# Single edits to a minibinder against a bacterial HTH-type transcriptional regulator

The target was a bacterial HTH-type transcriptional regulator.

Target sequence: MSDVQEYHDLLKEAEDVVVSALADTMDLYGVTPSVGRLYGMLYFMDEPVTLDQMSEELGMSKPTMSTSIRSLQNIDMVHKVWKKGVRKDLYEAEKDFSKSFFSFFCKKWQREISVNLEAIEEAENKLQILLNDENVPEEITVKAKRNLAQITESKQYYYFLKKVVKVFDDRRIIDILNEELAKE

Starting binder sequence: SKKREQAVKNLKRLKLHMQMQVAAMKQRLSDVLSDPGGDEGEAIDLQLEIMMSSIGIEVLKFLIKILQ

Co-folded model of the target and the binder:
């Protein structure tokens, strides 16, 4: 029994080295070390865990733990998990960082595409109403036509961004990168 | 080719846009951290988003380089 405990202690020590390195790396980007340690702890868990289990393991208050988990969920580095027969919320780390990375950017760019295309369409409608009004002075009509041309042309950029999202969502960018690296 | 050149231009526009977003997030983070009543959750959200966006900018730099 003491030999088994010694092996568990050695395993934990090895895990703690990795957890500390993850926390230090995230701190380089400005992330508070406690958030990095939380992600690192979850990274090595074999099963999804409750907030109580995380709080006990890390010695963090439940409010601070809950805030950190919600923020990690927002960028898909942590997932809430449903397990049959368990009423409490369970959490686990996304262990493939590339999944978190691509998901974050696909969501971000889809939102930006949607927001900007909606704004462009609204502006186009307003400018078209102005251009259909015969009482509008020529000076205003000339500017409205120029503005309409500019915002309509800008749609091309957002259609390009849609293609980028598709390549990221399909994970084809990884295949492209692997092919380029193999050439060297 | 003309398609490759246009893609590089659009990627550079995307990179610049993300750099501006990171700068704005860093300013907002500074404001939140300096406010005694600042929202800890917002600060953590900004920190994580800055991290992801900074890594994304480096990926875009790499893509631009291999396409040029």
């Amino acid at each position: 029994m003491s030999d088994v405990q010694e092996y568990h202690d050695l395993l934990k020590e090895a895990e703690d080295v990795v957890v500390s390195a993850l926390a230090d790396t995230m701190d380089l980007y400005g992330v508070t070390p406690s958030v990095g340690r939380l992600y690192g702890m979850l990274y090595f868990m074999d099963e999804p865990v409750t907030l109580d289990q995380m709080s006990e393991e890390l010695g963090m208050s439940k409010p601070t733990m809950s805030t950190s988990i919600r923020s990690l969920q927002n960028i898909d580095m942590v997932h809430k998990v449903w397990k049959k027969g368990v009423r409490k919320d369970l959490y686990e780390a996304e262990k493939d960082f590339s999944k978190s990375f691509f998901s974050f950017f696909c969501k971000k760019w889809q939102r930006e595409i949607s927001v900007n295309l909606e704004a462009i369409e609204e502006a186009e409608n307003k400018l078209q109403i102005l251009l259909n009004d015969e009482n509008v002075p020529e000076e205003i009509t000339v500017k409205a036509k120029r503005n309409l041309a500019q915002i309509t042309e800008s749609k091309q950029y957002y259609y390009f961004l849609k293609k980028v999202v598709k390549v990221f969502d399909d994970r084809r960018i990884i295949d492209i990168l692997n092919e380029e690296l193999a050439k060297e | 080719s003309k398609k490759r050149e246009q893609a590089v231009k659009n990627l550079k526009r995307l990179k610049l846009h993300m750099q501006m977003q990171v700068a704005a997030m860093k300013q907002r983070l500074s404001d939140v951290l300096s406010d005694p009543g600042g929202d800890e959750g917002e600060a953590i959200d900004l920190q994580l988003e800055i991290m992801m966006s900074s890594i994304g900018i480096e990926v875009l730099k790499f893509l631009i380089k291999i396409l040029q």

All structures and binding outcomes here were predicted, not measured.

## Q21N

In the starting design, which served as the first template, Gln21 on binder helix 1 hydrogen-bonded to target Lys108 and Glu112. Shortening it to asparagine was predicted to be harmless. Asn21 made no consistent contact, suggesting that those bonds contributed little. Only improvements were carried forward, so the template stayed unchanged.

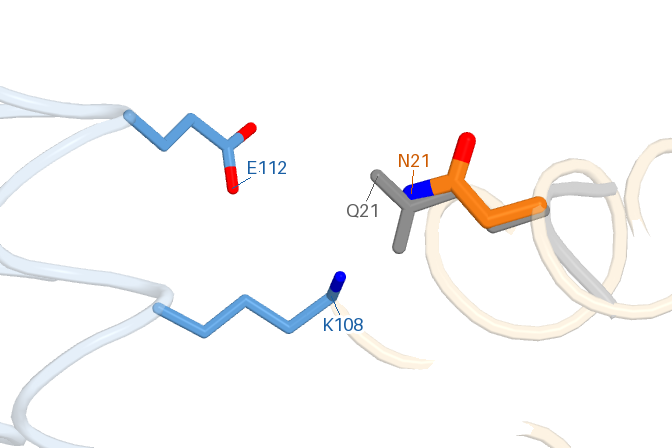
Q21N beside target Lys108 and Glu112, with the old side chain in gray, the new one in orange and target residues in blue. Each close-up shows one of several predicted models, with close polar atoms joined by dashes; only those that persist from model to model count as bonds in the text.

## L11Q

Leu11, on binder helix 1, rested against target Phe160. With glutamine there, the design performed about as well as the template in silico. Gln11 still met the ring, so an uncharged polar side chain could apparently stand in for leucine.

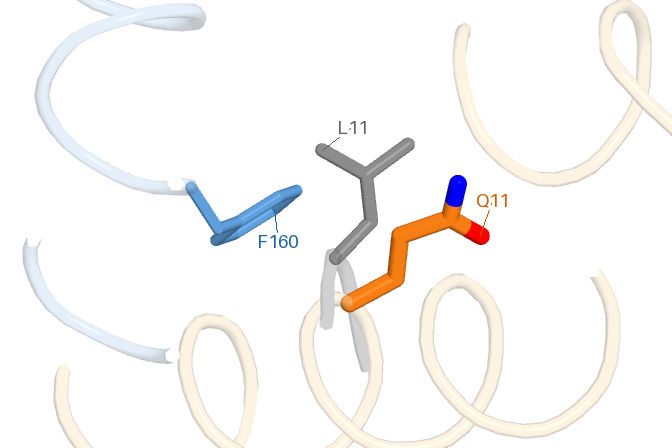
L11Q next to target Phe160.

## H17Q

Glutamine replaced binder His17, a helix 1 residue hydrogen-bonded to target Glu112. This design was a better predicted binder and became the template.

Gln17 gave up that bond, instead lying against target Trp109 and hydrogen-bonding to Tyr157. Binder Asn10 and the backbone of Leu14 also gained contacts with target Tyr157, while binder Ala7 reached target Phe160. The flexible amide may have seated helix 1 better on this aromatic surface, outweighing contacts lost on helix 2.

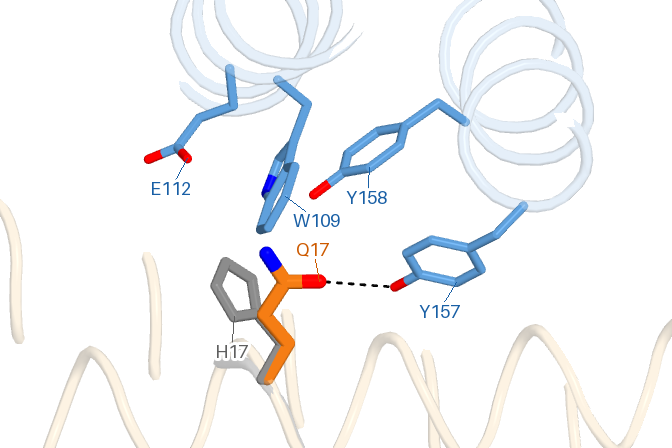
H17Q among target Trp109, Glu112, Tyr157 and Tyr158.

## L14F

Binder Leu14, on helix 1, touched target Trp109 and Leu161, and its backbone hydrogen-bonded to Tyr157. The phenylalanine design outperformed the template in silico, so the template now carried L14F/H17Q.

Phe14 kept those interactions and also reached target Phe105. Its larger, flat ring probably filled this hydrophobic site more completely.

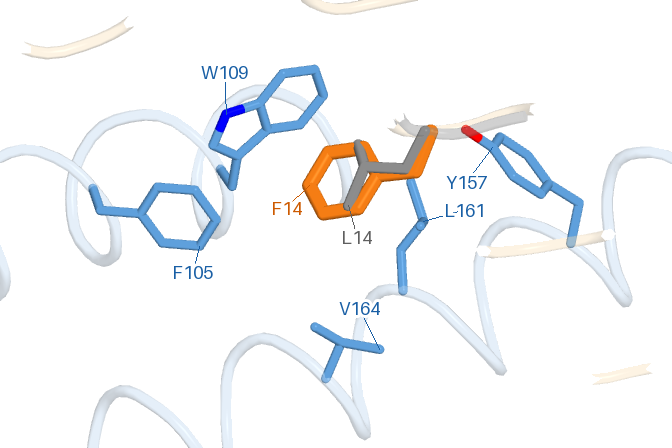
L14F with target Phe105, Trp109, Tyr157, Leu161 and Val164.

## F14V

Valine was then substituted for binder Phe14, which contacted target Phe105, Trp109, Tyr157 and Leu161. The edit was predicted to be severely damaging, and phenylalanine was retained.

Val14 touched Trp109 and Tyr157 but lost Phe105, Leu161 and the backbone hydrogen bond. The salt bridge from binder Arg13 to target Glu153 also disappeared. Together with the leucine comparison, this suggested a site that rewards hydrophobic bulk, although valine's weak helix preference may also have mattered.

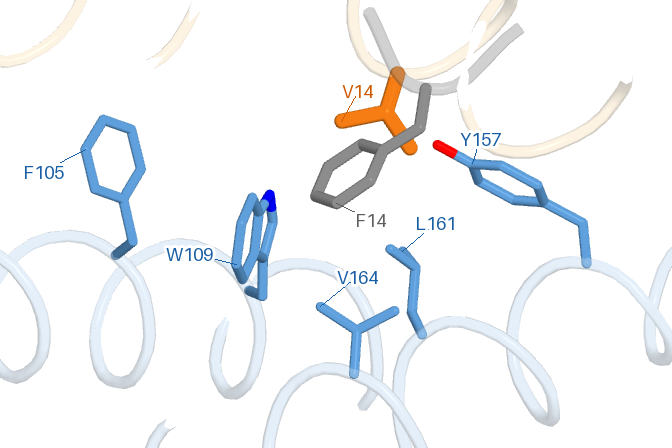
F14V with target Phe105, Trp109, Tyr157, Leu161 and Val164.

## Q47I

On binder helix 2, Gln47 lay against a target loop at Gly30 and Val31 and hydrogen-bonded to the backbone of Thr32. Isoleucine here gave a far poorer predicted binder, which was set aside.

No reliable binding arrangement emerged, so new contacts could not be assigned. A plausible cause was the loss of the amide, since a hydrocarbon side chain cannot hydrogen-bond to the loop's backbone.

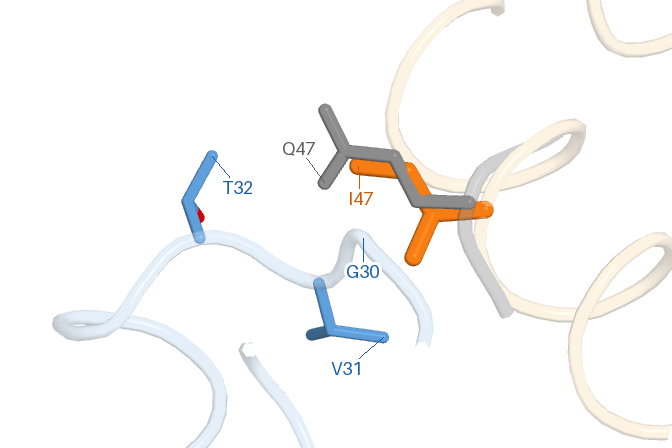
Q47I laid onto the template's pose, near target Gly30, Val31 and Thr32.

## F62Y

Binder Phe62, toward the end of helix 2, leaned on target Leu177 and Glu180. Adding a hydroxyl to make tyrosine was predicted to be tolerated, without benefit. Tyr62 kept only Leu177, implying that the Glu180 contact was dispensable.

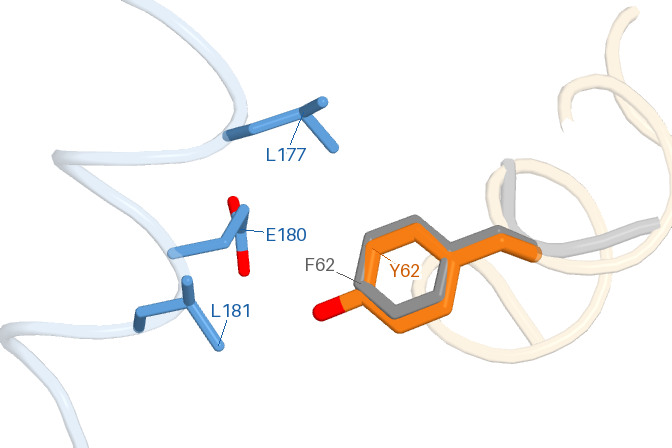
F62Y beside target Leu177, Glu180 and Leu181.

## N10V

Valine replaced Asn10 of binder helix 1, which sat against target Tyr157 and Phe160. The edit was computed to be unfavorable and was dropped.

Val10 touched the same rings, but the backbone hydrogen bond from binder Phe14 to target Tyr157 was lost. Valine branches close to the backbone, which may have disturbed the fit around that tyrosine.

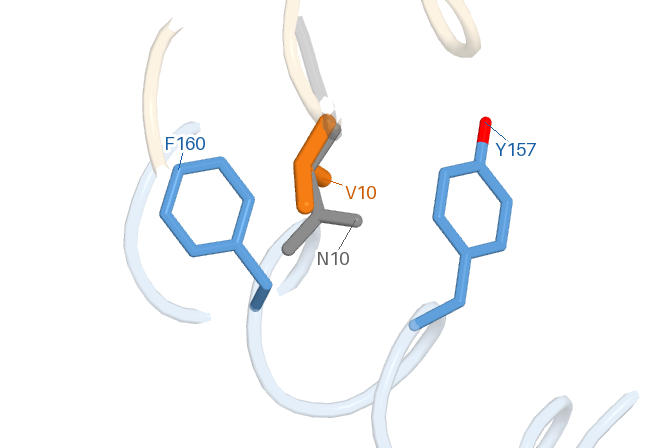
N10V against target Tyr157 and Phe160.

## F62Q

This edit exchanged the ring of binder Phe62, in contact with target Leu177 and Glu180, for a polar amide. Predicted binding was essentially unchanged. Gln62 only grazed Leu177, and binder Leu63 lost target Phe168, so close packing here appeared to matter little.

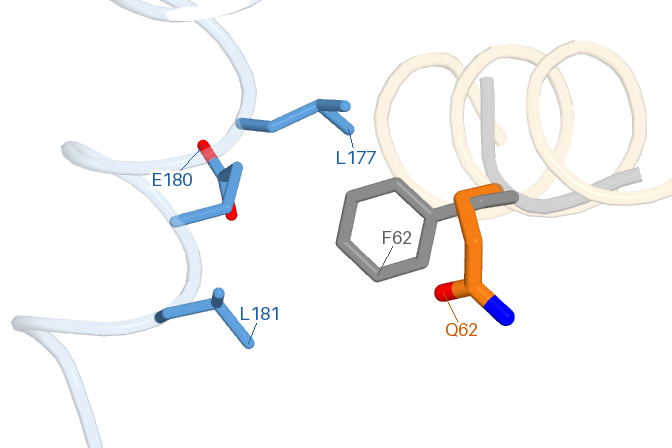
F62Q near target Leu177, Glu180 and Leu181.

## A7S

Binder Ala7, early in helix 1, touched target Phe160. Changing it to serine was computed to be neutral. Ser7 preserved the contact, probably because it is similarly small, and binder Phe14 picked up target Val164 without evident benefit.

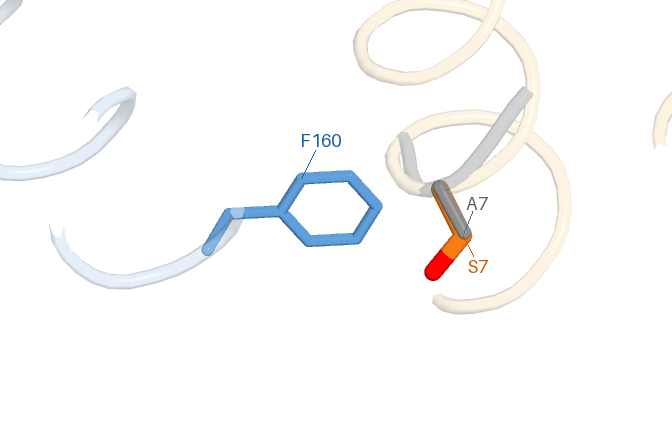
A7S next to target Phe160.

## V59F

Val59 on binder helix 2 nestled against target Phe168 and Ile173. A design with phenylalanine there roughly matched the template in silico.

Phe59 additionally reached target Phe101, and binder Phe62 gained target Ile173 and Ile176, while binder Leu63 lost target Phe168. The ring seemed to fit, but the contacts did not explain why broader packing brought no gain.

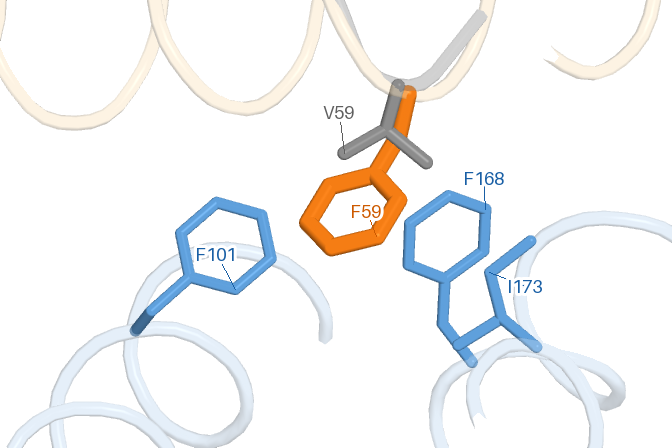
V59F among target Phe101, Phe168 and Ile173.

## L63W

Tryptophan replaced binder Leu63, which met target Phe168 and Ile173 a turn farther along helix 2. The edit was predicted to be harmless but was not adopted.

Trp63 extended its contacts to target Val164 and Val167, while binder Asn10 lost target Tyr157. Gains on one helix may have been offset on the other.

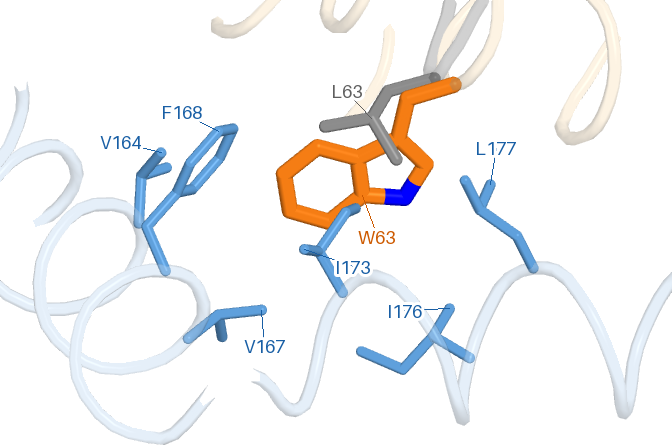
L63W with target residues including Val164, Val167, Phe168 and Ile173.

## L11R

Binder Leu11, the helix 1 neighbor of target Phe160, was changed to arginine. The design underperformed the template by a wide margin in silico and was discarded.

Its placement on the target was too uncertain to interpret. Because glutamine had been tolerated, polarity alone was an unlikely cause. Arginine's positive charge or greater length more probably conflicted with this largely hydrophobic region.

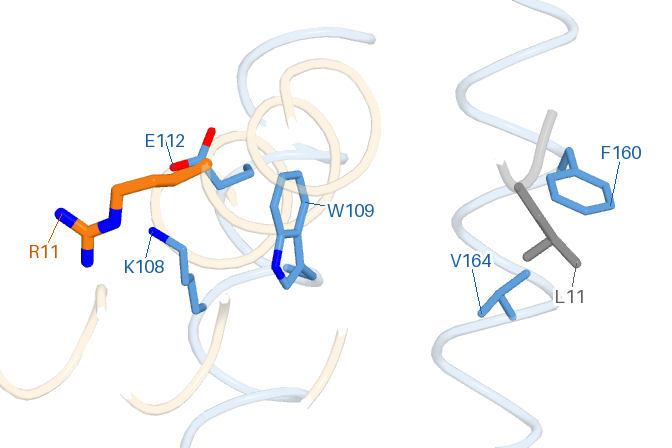
L11R superimposed on the template's pose, with target Lys108, Trp109, Glu112, Phe160 and Val164.

## L60I

Leu60 on binder helix 2 had no persistent contact with the target. Its isomer isoleucine gave neither a better nor a poorer predicted binder. Ile60 reached target Phe168 while binder Met18 lost target Phe105, possibly an even trade.

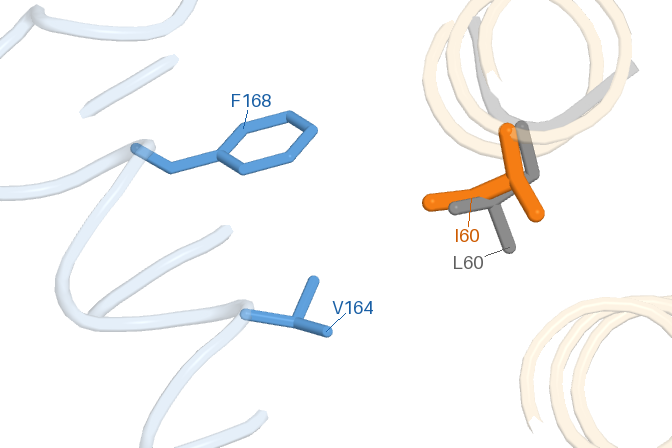
L60I near target Val164 and Phe168.

## Q47W

Tryptophan took the place of binder Gln47, which engaged the target loop from Gly30 to Thr32. The edit was computed to be strongly unfavorable, so glutamine stayed.

The binder shifted on the target, and Trp47 found no lasting partner. Binder Ile44, Leu48 and Met51 lost target Ser71, Val31 and Met26, respectively. As with isoleucine, the likely problem was that the replacement could not reproduce glutamine's slender shape and hydrogen-bonding geometry.

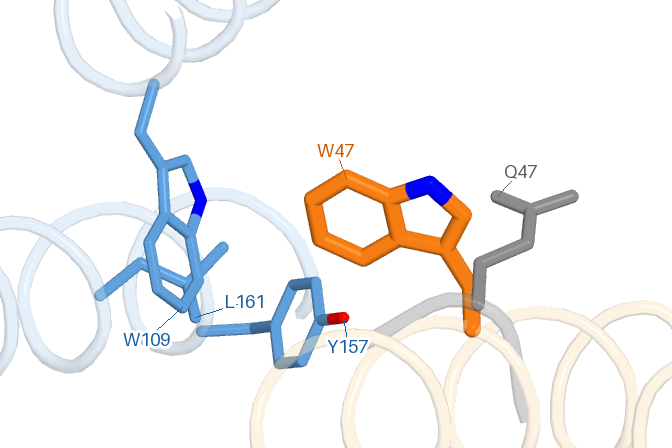
Q47W with the old binder laid onto the new pose, showing target Trp109, Tyr157 and Leu161.

## F62L

Binder Phe62, resting on target Leu177 and Glu180, was trimmed to leucine. This edit was predicted to be tolerated and left the template in place. Leu62 made only glancing contact with Leu177, further suggesting that this position did not need a ring.

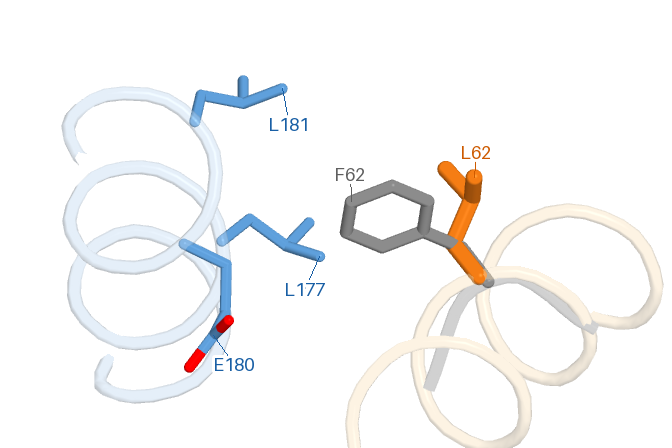
F62L beside target Leu177, Glu180 and Leu181.

## L14F/H17Q

The best design overall carried L14F/H17Q. It was a far better predicted binder than the starting design, and its interface was modelled with confidence.

Final binder sequence: SKKREQAVKNLKRFKLQMQMQVAAMKQRLSDVLSDPGGDEGEAIDLQLEIMMSSIGIEVLKFLIKILQ

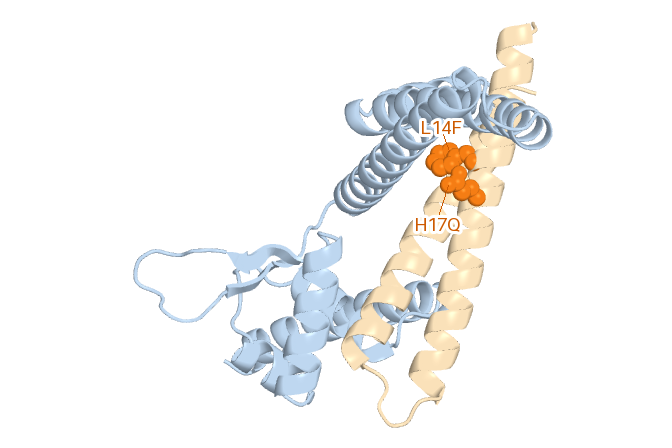
The final complex, with the target in pale blue, the binder in pale orange and the edited side chains Phe14 and Gln17 as orange spheres.

## What the target favored in a binder

On binder helix 1, the predictions favored a large aromatic residue at position 14, against target Phe105, Trp109 and Leu161. They also preferred glutamine to histidine at 17 and asparagine to valine at 10, placing amides beside target Tyr157.

On helix 2, they favored glutamine at 47, hydrogen-bonded to the backbone of target Thr32. Binder Leu48, Met51, Met52 and Ile55 covered a hydrophobic target surface including Ile75, Met77, Phe97 and Phe101, although no edit tested their importance.

Binder positions 7, 21, 59, 60, 62 and 63 accepted the replacements tried without predicted gain, even where packing increased. The choices to avoid, according to the predictions, were valine at 10 or 14, arginine at 11, and isoleucine or tryptophan at 47.